Designing a minibinder against a Bacillus TetR-type regulator

The starting design is a 76-residue minibinder with three helices, set against a Bacillus protein containing a Firmicutes-type TetR C-terminal domain. The structures, and the effects of each sequence change, are computed predictions rather than measurements.

Target sequence: MVHRTTFYKHFEDKDALLAFGFEKYQEEASTIPLLDRLSKPFQVMEQFLHQKEISEIFESQIDDEQFSKFVHSHTREMKKQENQELNRICKSHTLPDELIIEFYSGVITTLSAWWFQKKKSVSAEEMDRYFQQMID

Starting design: MKDIIKKLFKRVLKATSEEEFMDLIEIVIQLIEEVDDNDDDHEDRFELFILLIFAVLKLIKVIDDDDDDDFFDDDQ

Backbone model:
């Protein structure tokens, strides 16, 4: 592990900071198999957001444009890894990559908003079951 | 650590200026360095990385939206 204090002192390169954040996020998430992260996004998210107060604060941003950008960016980065599982999950050998990214991330953001509107009255496992039916 | 992360989330949600987001990002990066010394804090690290990403996305939005309109009305 290497810390780069000079990189942290004065960033005016916000794109580099964003890339750093996603890189570290993905490194931490790599403890979960990629197929699980792609096919069970709600159980994976719940696994990492354990604190109720933080989860509630995060949930208040679920309809925000920034949450949607987060989900899109995350999906795009997974697609760059040449992950055939995303293509298989979305059943897309004939669709443009950008459309697959929009569809996958759009389903997640839509289901997230609905789930929170319903005050998370169903389990993350049930949300992942809904997700699988929607992308089938 | 969890209380600090919760307070930082609230500050990021309330912040509206480029300077505020830059200050918050520096704090989050310092905390990431402190947490990286302890492998037992997977959840804290994950939350800090998410917080960093959101703070930077909000900073980018503020910089890109530097016009005369106030976007409080767009929070709905």
């Amino acid at each position: 592990m290497v810390h780069r204090t000079t990189f942290y002192k004065h960033f005016e390169d916000k794109d580099a900071l964003l890339a750093f954040g996603f890189e570290k996020y993905q490194e931490e998430a790599s403890t979960i198999p990629l197929l699980d992260r792609l096919s069970k996004p709600f159980q994976v998210m719940e696994q990492f957001l354990h604190q109720k107060e933080i989860s509630e604060i995060f949930e208040s941003q679920i309809d925000d444009e920034q949450f949607s950008k987060f989900v899109h960016s995350h999906t795009r980065e997974m697609k760059k890894q040449e992950n055939q599982e995303l293509n298989r999950i979305c059943k897309s050998h004939t669709l443009p990559d950008e459309l697959i990214i929009e569809f996958y991330s759009g389903v997640i953001t839509t289901l997230s908003a609905w789930w929170f509107q319903k005050k998370k009255s169903v389990s993350a496992e049930e949300m992942d079951r809904y997700f699988q039916q929607m992308i089938d | 650590m969890k209380d600090i992360i919760k307070k930082l989330f609230k500050r990021v949600l309330k912040a509206t200026s480029e300077e505020e987001f830059m200050d918050l990002i520096e704090i989050v990066i310092q905390l990431i360095e402190e947490v990286d010394d302890n492998d037992d804090d997977h959840e804290d690290r994950f939350e800090l990385f998410i917080l960093l990403i959101f703070a930077v996305l909000k900073l980018i939005k503020v910089i890109d939206d530097d016009d005369d309109d106030d976007f409080f009305d767009d929070d709905q």

The binder's third helix makes most of the contact. Near its start, Arg45 forms a salt bridge with target Glu28 and Phe46 lies against target Tyr25 and Phe48. Further along, Ile53, Phe54 and Leu57 gather around target Phe70. The first helix meets target Glu53, Ile54 and Ile57, and the second meets target Tyr8 and Phe11. Every edit is to the binder, and each variant is built on and compared with the current lead, initially this design.

Do p.Arg45Tyr, p.Glu47Phe and p.Leu57Ser bring about stronger predicted binding than the starting design's?

Result: No, predicted binding weakens sharply. In the starting design, Arg45 pairs with target Glu28, Glu47 touches target Ile54, and Leu57 rests on target Leu18, Gln66 and Phe70. The variant cannot be placed reliably, so its contacts and the cause of the drop are uncertain.

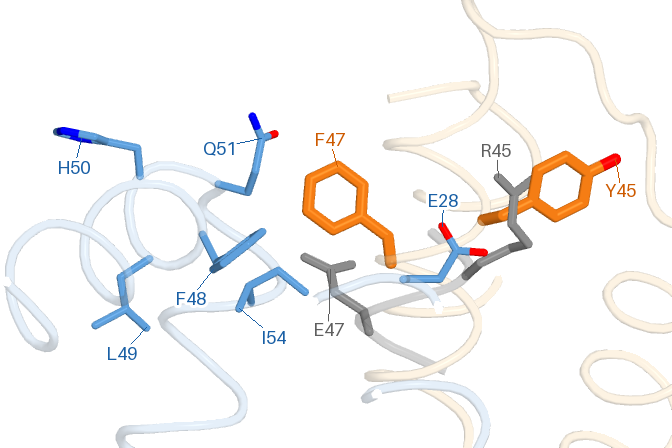
The edits p.Glu47Phe and p.Arg45Tyr with target Glu28, Phe48 and Ile54, showing old side chains in gray, new ones in orange and target residues in blue. Here and below, any dashes link polar atoms that lie close in one sampled model; the text follows the consensus of the predictions, so the two can differ.

What is the predicted binding consequence of p.Leu13Phe, p.Glu47Met and p.Phe49Tyr?

Result: Improvement. Phe13, on the first helix, keeps leucine's contact with target Ile57 and also reaches Gln61 and Ile62. Met47 and Tyr49 keep their predecessors' partners, though Met47 offers target Ile54 an uncharged neighbor. Added nonpolar contact may explain the gain, but no single edit can be credited. All three enter the current lead.

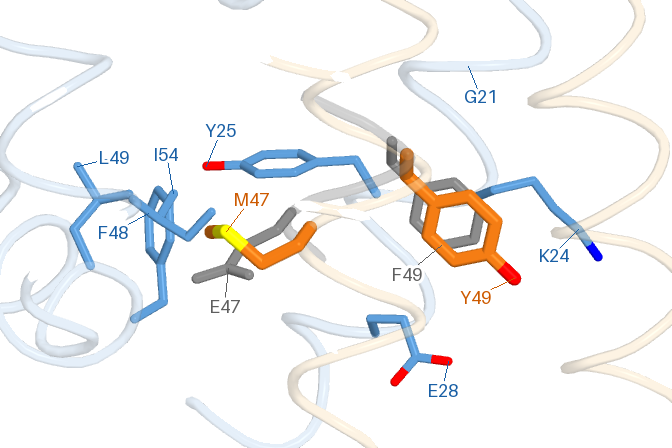
The edits p.Phe49Tyr and p.Glu47Met with target Lys24, Tyr25, Glu28 and Ile54.

Claim: the variant with p.Arg45Lys and p.Val56Leu is predicted to bind about as well as the current lead. True or false?

Result: False; it is predicted to bind worse. Lys45 preserves the salt bridge to target Glu28, and Leu56 sits on target Leu17 and Leu18 as valine does. Binder His42 stops packing against target Glu28, but the contacts offer little explanation.

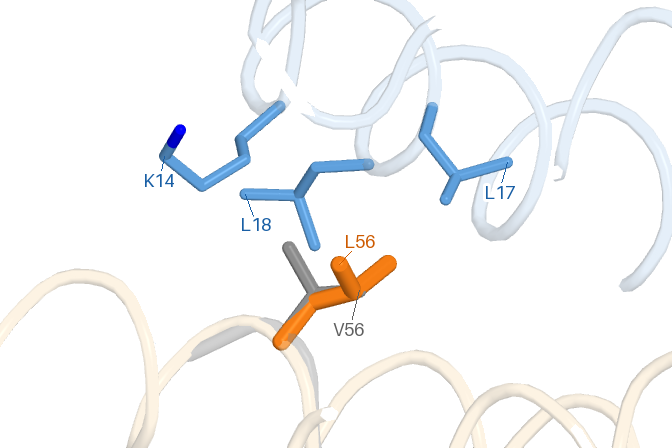
The edit p.Val56Leu with target Lys14, Leu17 and Leu18.

Is the variant with p.Gln30Leu and p.Ile53Tyr predicted to be stronger, weaker or unchanged as a binder?

Result: Much weaker. Position 30 has no stable target contact in either form. Ile53 nestles against target Gly21, Phe22 and Phe70, whereas Tyr53 meets target Lys14, Leu18 and Phe67 in a different binding arrangement. The larger ring may be hard to accommodate with these neighbors, although it is not tested alone.

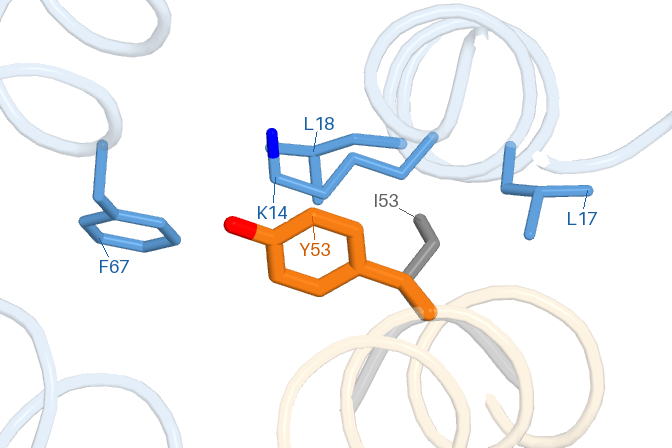
The edit p.Ile53Tyr with target Lys14, Leu18 and Phe67, the old binder superimposed on the new pose.

Are p.Phe13Gln and p.Glu33Leu predicted to help, hurt or be neutral?

Result: Neutral. Gln13 only grazes target Ile57 and gives up Gln61 and Ile62, while position 33 has no lasting contact. The binder shifts and its Asp36 gains a salt bridge to target Lys24, perhaps offsetting the lost packing. The edits are not kept.

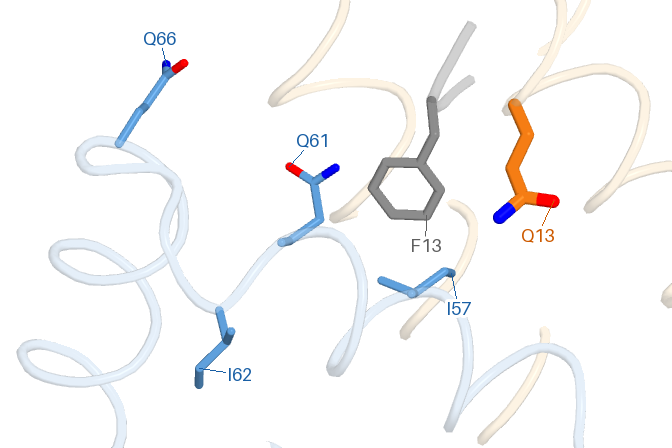
The edit p.Phe13Gln with target Ile57, Gln61 and Ile62.

Do p.Arg45Ile and p.Phe46Pro strengthen predicted binding?

Result: No; it roughly matches that of the current lead, which stays. Ile45 touches target Glu28 but cannot form a salt bridge, and Pro46 keeps target Tyr25 while losing Glu28, Ala29 and Phe48. As the binder shifts, its Ile50 gains target Ile54 and its Ile53 gains target Leu18 and Phe48, which may compensate.

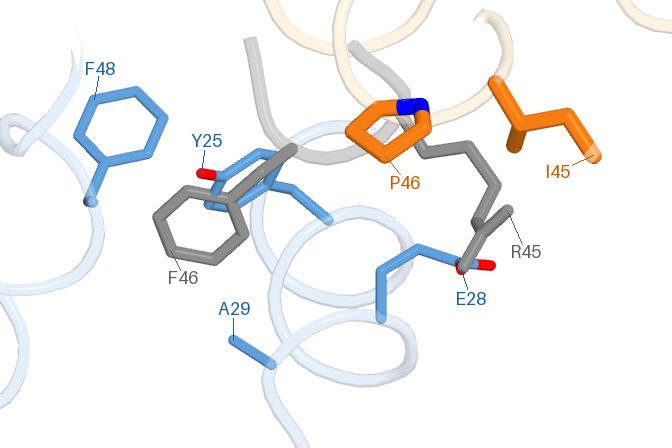
The edits p.Phe46Pro and p.Arg45Ile with target Tyr25, Glu28 and Phe48.

What is the predicted binding consequence of p.Glu33His, p.Tyr49Lys and p.Ile53Tyr?

Result: None. Lys49 trades packing on target Tyr25 for salt bridges to Glu27 and Glu28. This time Tyr53 stays on target Gly21, Phe22 and Phe70, adding Tyr25 and a hydrogen bond to His74, while His33 finds no steady partner. Tyrosine at 53 thus seems tolerable in some combinations, but the current lead stands.

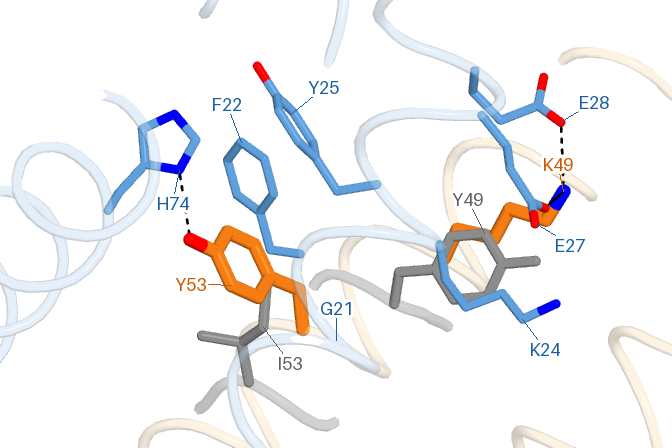
The edits p.Ile53Tyr and p.Tyr49Lys with target Phe22, Glu27, Glu28 and His74.

Claim: p.Lys2Arg, p.Ile25Arg and p.Leu57Ile leave predicted binding about the same. True or false?

Result: False; the variant is predicted to bind far worse. Arg2 brushes target Gln51 as lysine does. Arg25, on the second helix, presses a charged side chain against nonpolar target Leu17, which isoleucine only skims. Ile57 keeps target Lys69 and Phe70 but loses Leu18. Either of the latter edits could be costly.

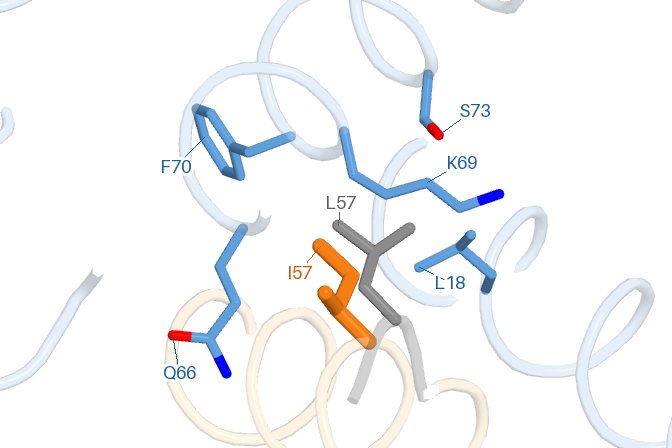
The edit p.Leu57Ile with target Leu18, Lys69 and Phe70.

Where do p.Phe13Ile and p.Ile25Leu fall in predicted binding: stronger, weaker or no change?

Result: Weaker. Position 25 still just grazes target Leu17. Ile13 loses the ring's contacts with target Ile57, Gln61 and Ile62, and binder Phe54 leaves target Phe58 and Ile62. The glutamine variant loses similar packing without a penalty, so the difference may lie in compensating contacts.

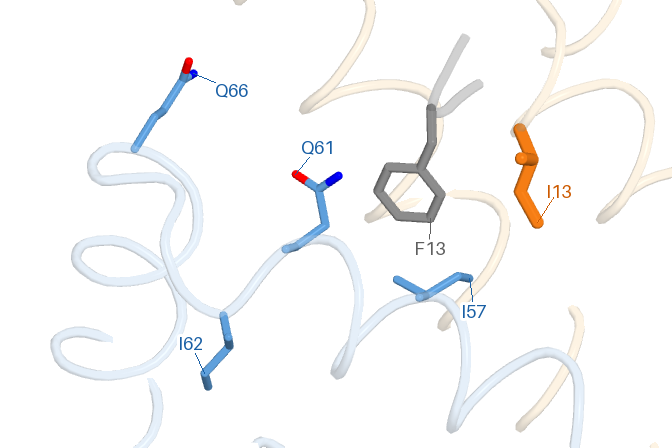
The edit p.Phe13Ile with target Ile57, Gln61 and Ile62.

How do p.Arg45His and p.Val56Leu rate for predicted binding: helpful, harmful or neutral?

Result: Very harmful. His45 replaces the salt bridge to target Glu28 with a hydrogen bond. Leu56 adds target Lys14, while binder Leu52 loses target Phe20. Only position 45 separates this variant from the earlier one with Leu56, so in this background the shorter, mostly uncharged histidine appears to serve less well than lysine.

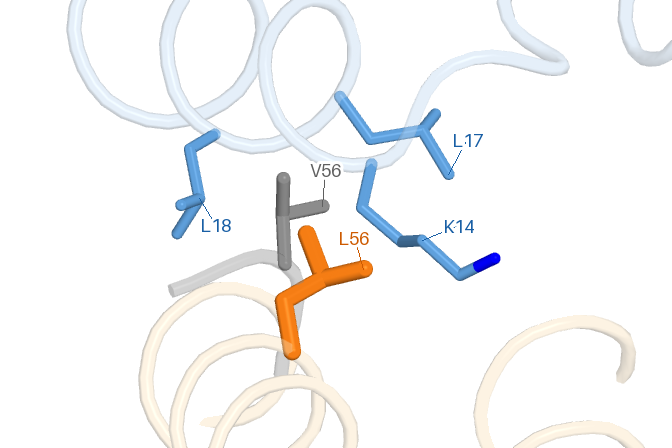
The edit p.Val56Leu with target Lys14, Leu17 and Leu18.

Do p.Glu33Asp, p.Tyr49Trp and p.Ile50Val bring about stronger predicted binding?

Result: No, predicted binding weakens. Trp49 keeps target Lys24 but leaves Tyr25 and Glu28 for Phe20. Val50 moves from target Tyr25 to Ile54, and Asp33 has no stable contact. Both third-helix edits withdraw from the target's Tyr25 ring, a plausible cost.

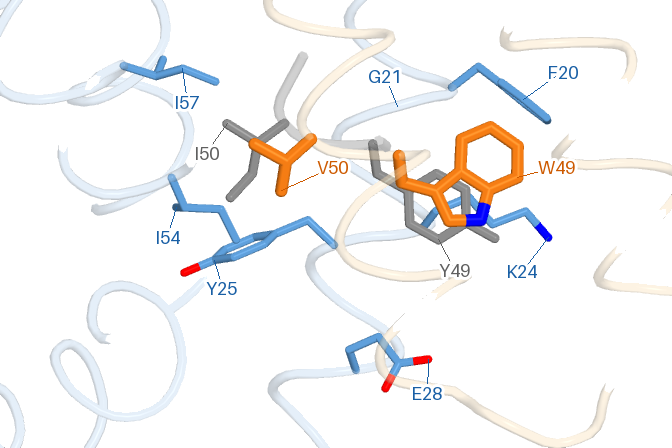
The edits p.Tyr49Trp and p.Ile50Val with target Phe20, Lys24, Tyr25 and Ile54.

What verdict describes the predicted binding consequence of p.Glu33Pro and p.Phe54Glu?

Result: Decline. Phe54 sits among target Phe58, Ile62, Gln66 and Phe70; Glu54 instead touches target Ile57 and hydrogen-bonds to Gln61. A carboxylate is probably a poor substitute in this largely nonpolar patch. Pro33 gains target Phe7 and Tyr8 but may also disturb the second helix.

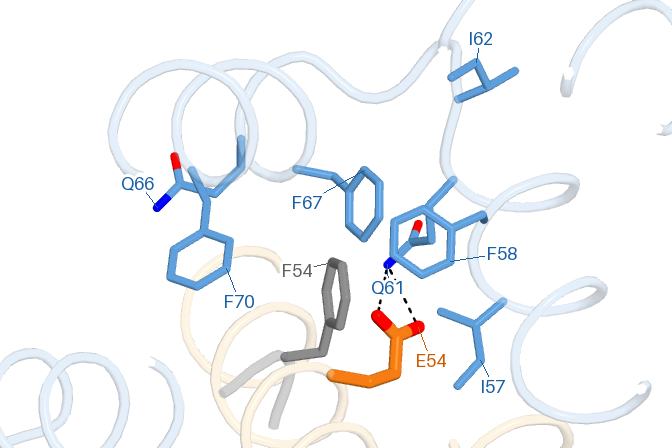
The edit p.Phe54Glu with target Phe58, Gln61, Ile62 and Phe70.

Claim: the variant with p.His42Met and p.Phe46Met and the current lead are predicted to bind about equally. True or false?

Result: False; the variant is predicted to bind better. Met42 gives up histidine's hydrogen bond to target Glu28 and lies against Gln51. Met46 keeps target Tyr25, Glu28 and Phe48 while exchanging Ala29 for Ile54. Flexible nonpolar chains may fit this surface more closely than rigid rings. The pair joins the current lead.

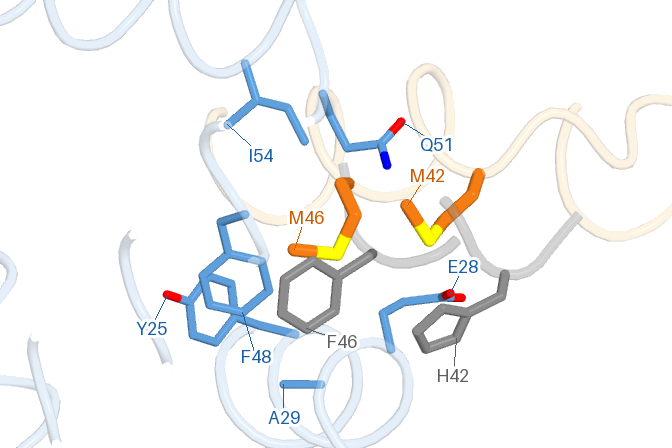
The edits p.Phe46Met and p.His42Met with target Tyr25, Phe48, Gln51 and Ile54.

Do p.Ile25Val, p.Arg45Ala and p.Met46Ala make a stronger, weaker or unchanged binder in the prediction?

Result: A much weaker one. Ala45 loses the salt bridge to target Glu28, Ala46 retains only target Phe48, and Val25 remains marginal. The earlier isoleucine and proline pair still touches target Glu28 and Tyr25, so the alanines may simply leave too little side chain on this patch.

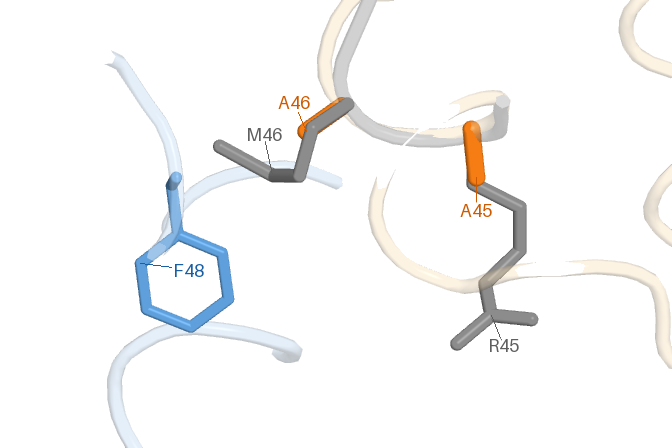
The edits p.Met46Ala and p.Arg45Ala with target Phe48, the old binder superimposed on the new pose.

Are p.Lys6Tyr and p.Met46Gln expected to help binding, hurt it or be neutral?

Result: They are expected to hurt. Tyr6 rests on target Glu53 and Ile57 but loses lysine's salt bridge to Glu53. Gln46 keeps target Glu28 and Phe48 but drops Tyr25 and Ile54. Glutamine is close to methionine in size, so its polarity may be at fault, though the lost charge pair could also matter.

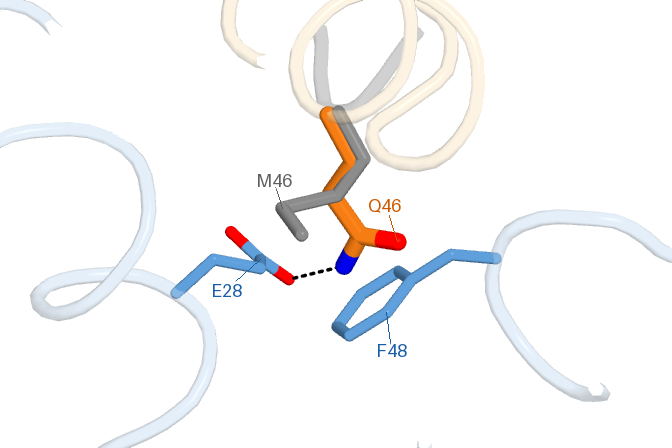
The edit p.Met46Gln with target Glu28 and Phe48, the old binder superimposed on the new pose.

Do p.Leu57Asn and p.Ile60Glu strengthen predicted binding?

Result: No, predicted binding weakens. Asn57 leaves target Leu18 and Ser73 for Gln66. Glu60 touches target Lys14 as isoleucine does, with no salt bridge despite the opposite charges. The binder appears to surrender nonpolar surface for little return.

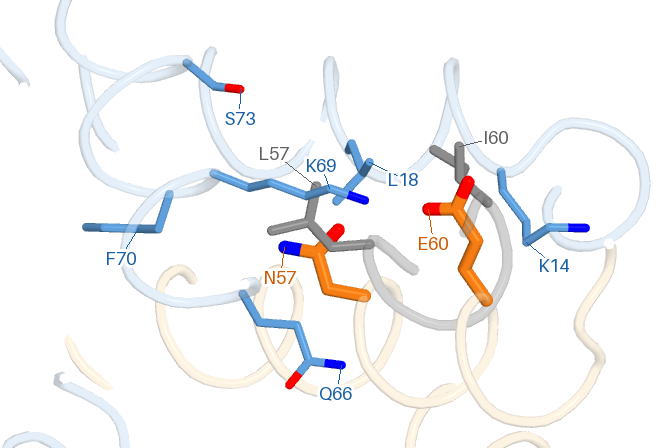
The edits p.Leu57Asn and p.Ile60Glu with target Lys14, Leu18, Gln66 and Ser73.

What is the predicted binding consequence of p.Glu33Asp, p.Ile50Val and p.Leu57Ser?

Result: Decline. Val50 keeps target Tyr25 but loses Ile54 and Phe58, and Ser57 scarcely reaches target Leu18. Asp33 gains target Arg4, but the smaller third-helix side chains probably leave the interface underfilled.

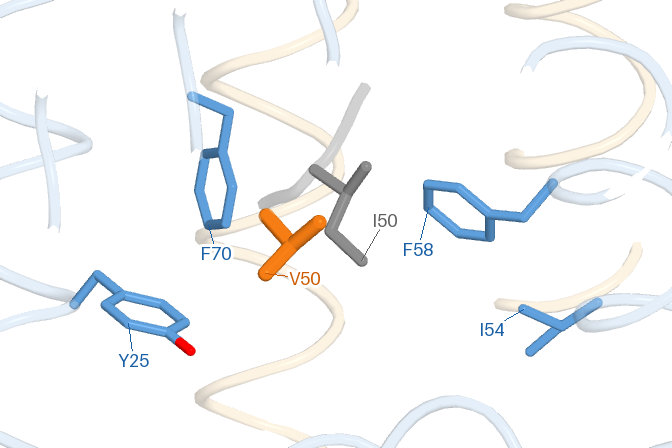
The edit p.Ile50Val with target Tyr25, Ile54 and Phe58.

Claim: p.Ile29Leu and p.Leu57Tyr leave predicted binding about the same. True or false?

Result: False; the variant is predicted to bind better. As the binder shifts, Leu29 on the second helix moves from target Phe7 to Tyr8 and Phe20. Tyr57 leaves target Leu18 and Ser73, packs against Phe67 and Phe70, and hydrogen-bonds to Asp64 and the Phe67 backbone. A ring tipped with a hydroxyl plausibly suits this mixed site, though the credit cannot be divided. Both edits enter the current lead.

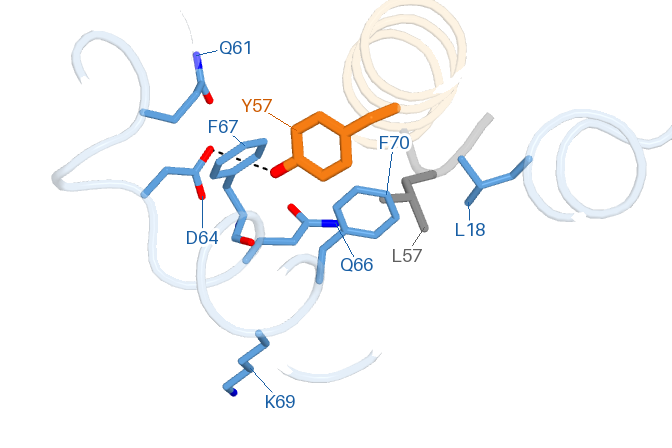
The edit p.Leu57Tyr with target Asp64, Phe67 and Phe70.

Is the variant with p.Phe9Arg, p.Phe13Ile and p.Ile50Tyr predicted to be stronger, weaker or unchanged as a binder?

Result: Much weaker. Arg9 gains salt bridges to target Glu53 and Glu56 but loses Ile54, and Ile13 adds target Ile57. Tyr50 keeps target Ile54 while exchanging Tyr25 and Leu49 for Phe58. The new charge pairs may not repay the disturbed nonpolar packing.

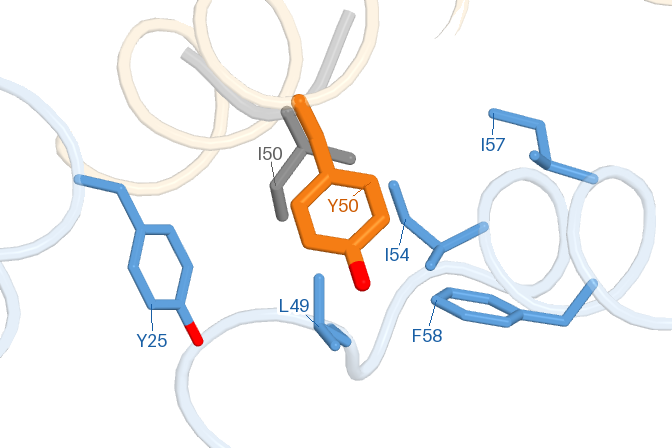
The edit p.Ile50Tyr with target Tyr25, Leu49, Ile54 and Phe58.

The best design overall carries p.Leu13Phe, p.Ile29Leu, p.His42Met, p.Phe46Met, p.Glu47Met, p.Phe49Tyr and p.Leu57Tyr. It is predicted to bind far better than the starting design, and its interface is modelled with confidence.

Final design: MKDIIKKLFKRVFKATSEEEFMDLIEIVLQLIEEVDDNDDDMEDRMMLYILLIFAVYKLIKVIDDDDDDDFFDDDQ

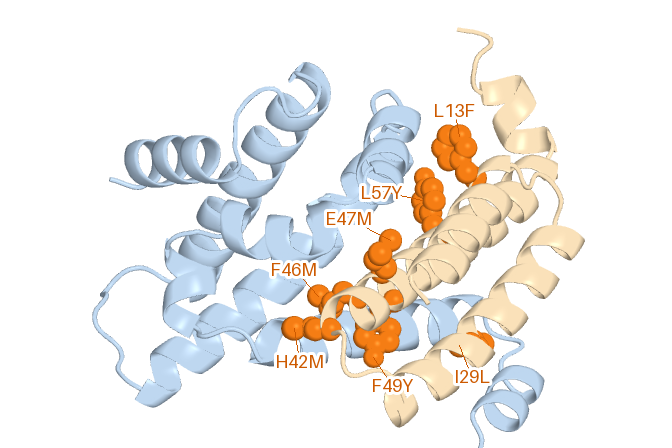
The whole final complex, with the target in pale blue, the binder in pale orange and side chains that differ from the start as orange spheres.

The predictions favor a mostly nonpolar third helix with polar contacts toward its ends. They favor methionines at binder positions 42 and 46 against target Phe48, with Met46, Tyr49 and Ile50 covering target Tyr25. Binder Ile53 suits target Gly21, Phe22 and Phe70, Phe54 supplies a ring near target Phe67, and Val56 and Ile60 cover target Lys14 and Leu18. Tyrosine at binder position 57 combines aromatic packing with a hydrogen bond to target Asp64, while Arg45 pairs with target Glu28, a salt bridge that one combination does without. The other helices contribute Phe9 against target Ile54 and Ile57, and Leu29 against target Tyr8 and Phe20.

The predictions disfavor variants with alanine or glutamine at binder position 46, valine or tyrosine at 50, leucine at 56, serine, asparagine or isoleucine at 57, isoleucine at 13, or charges at 9, 25, 54 or 60. These edits all come in combinations, so each warning is an inference.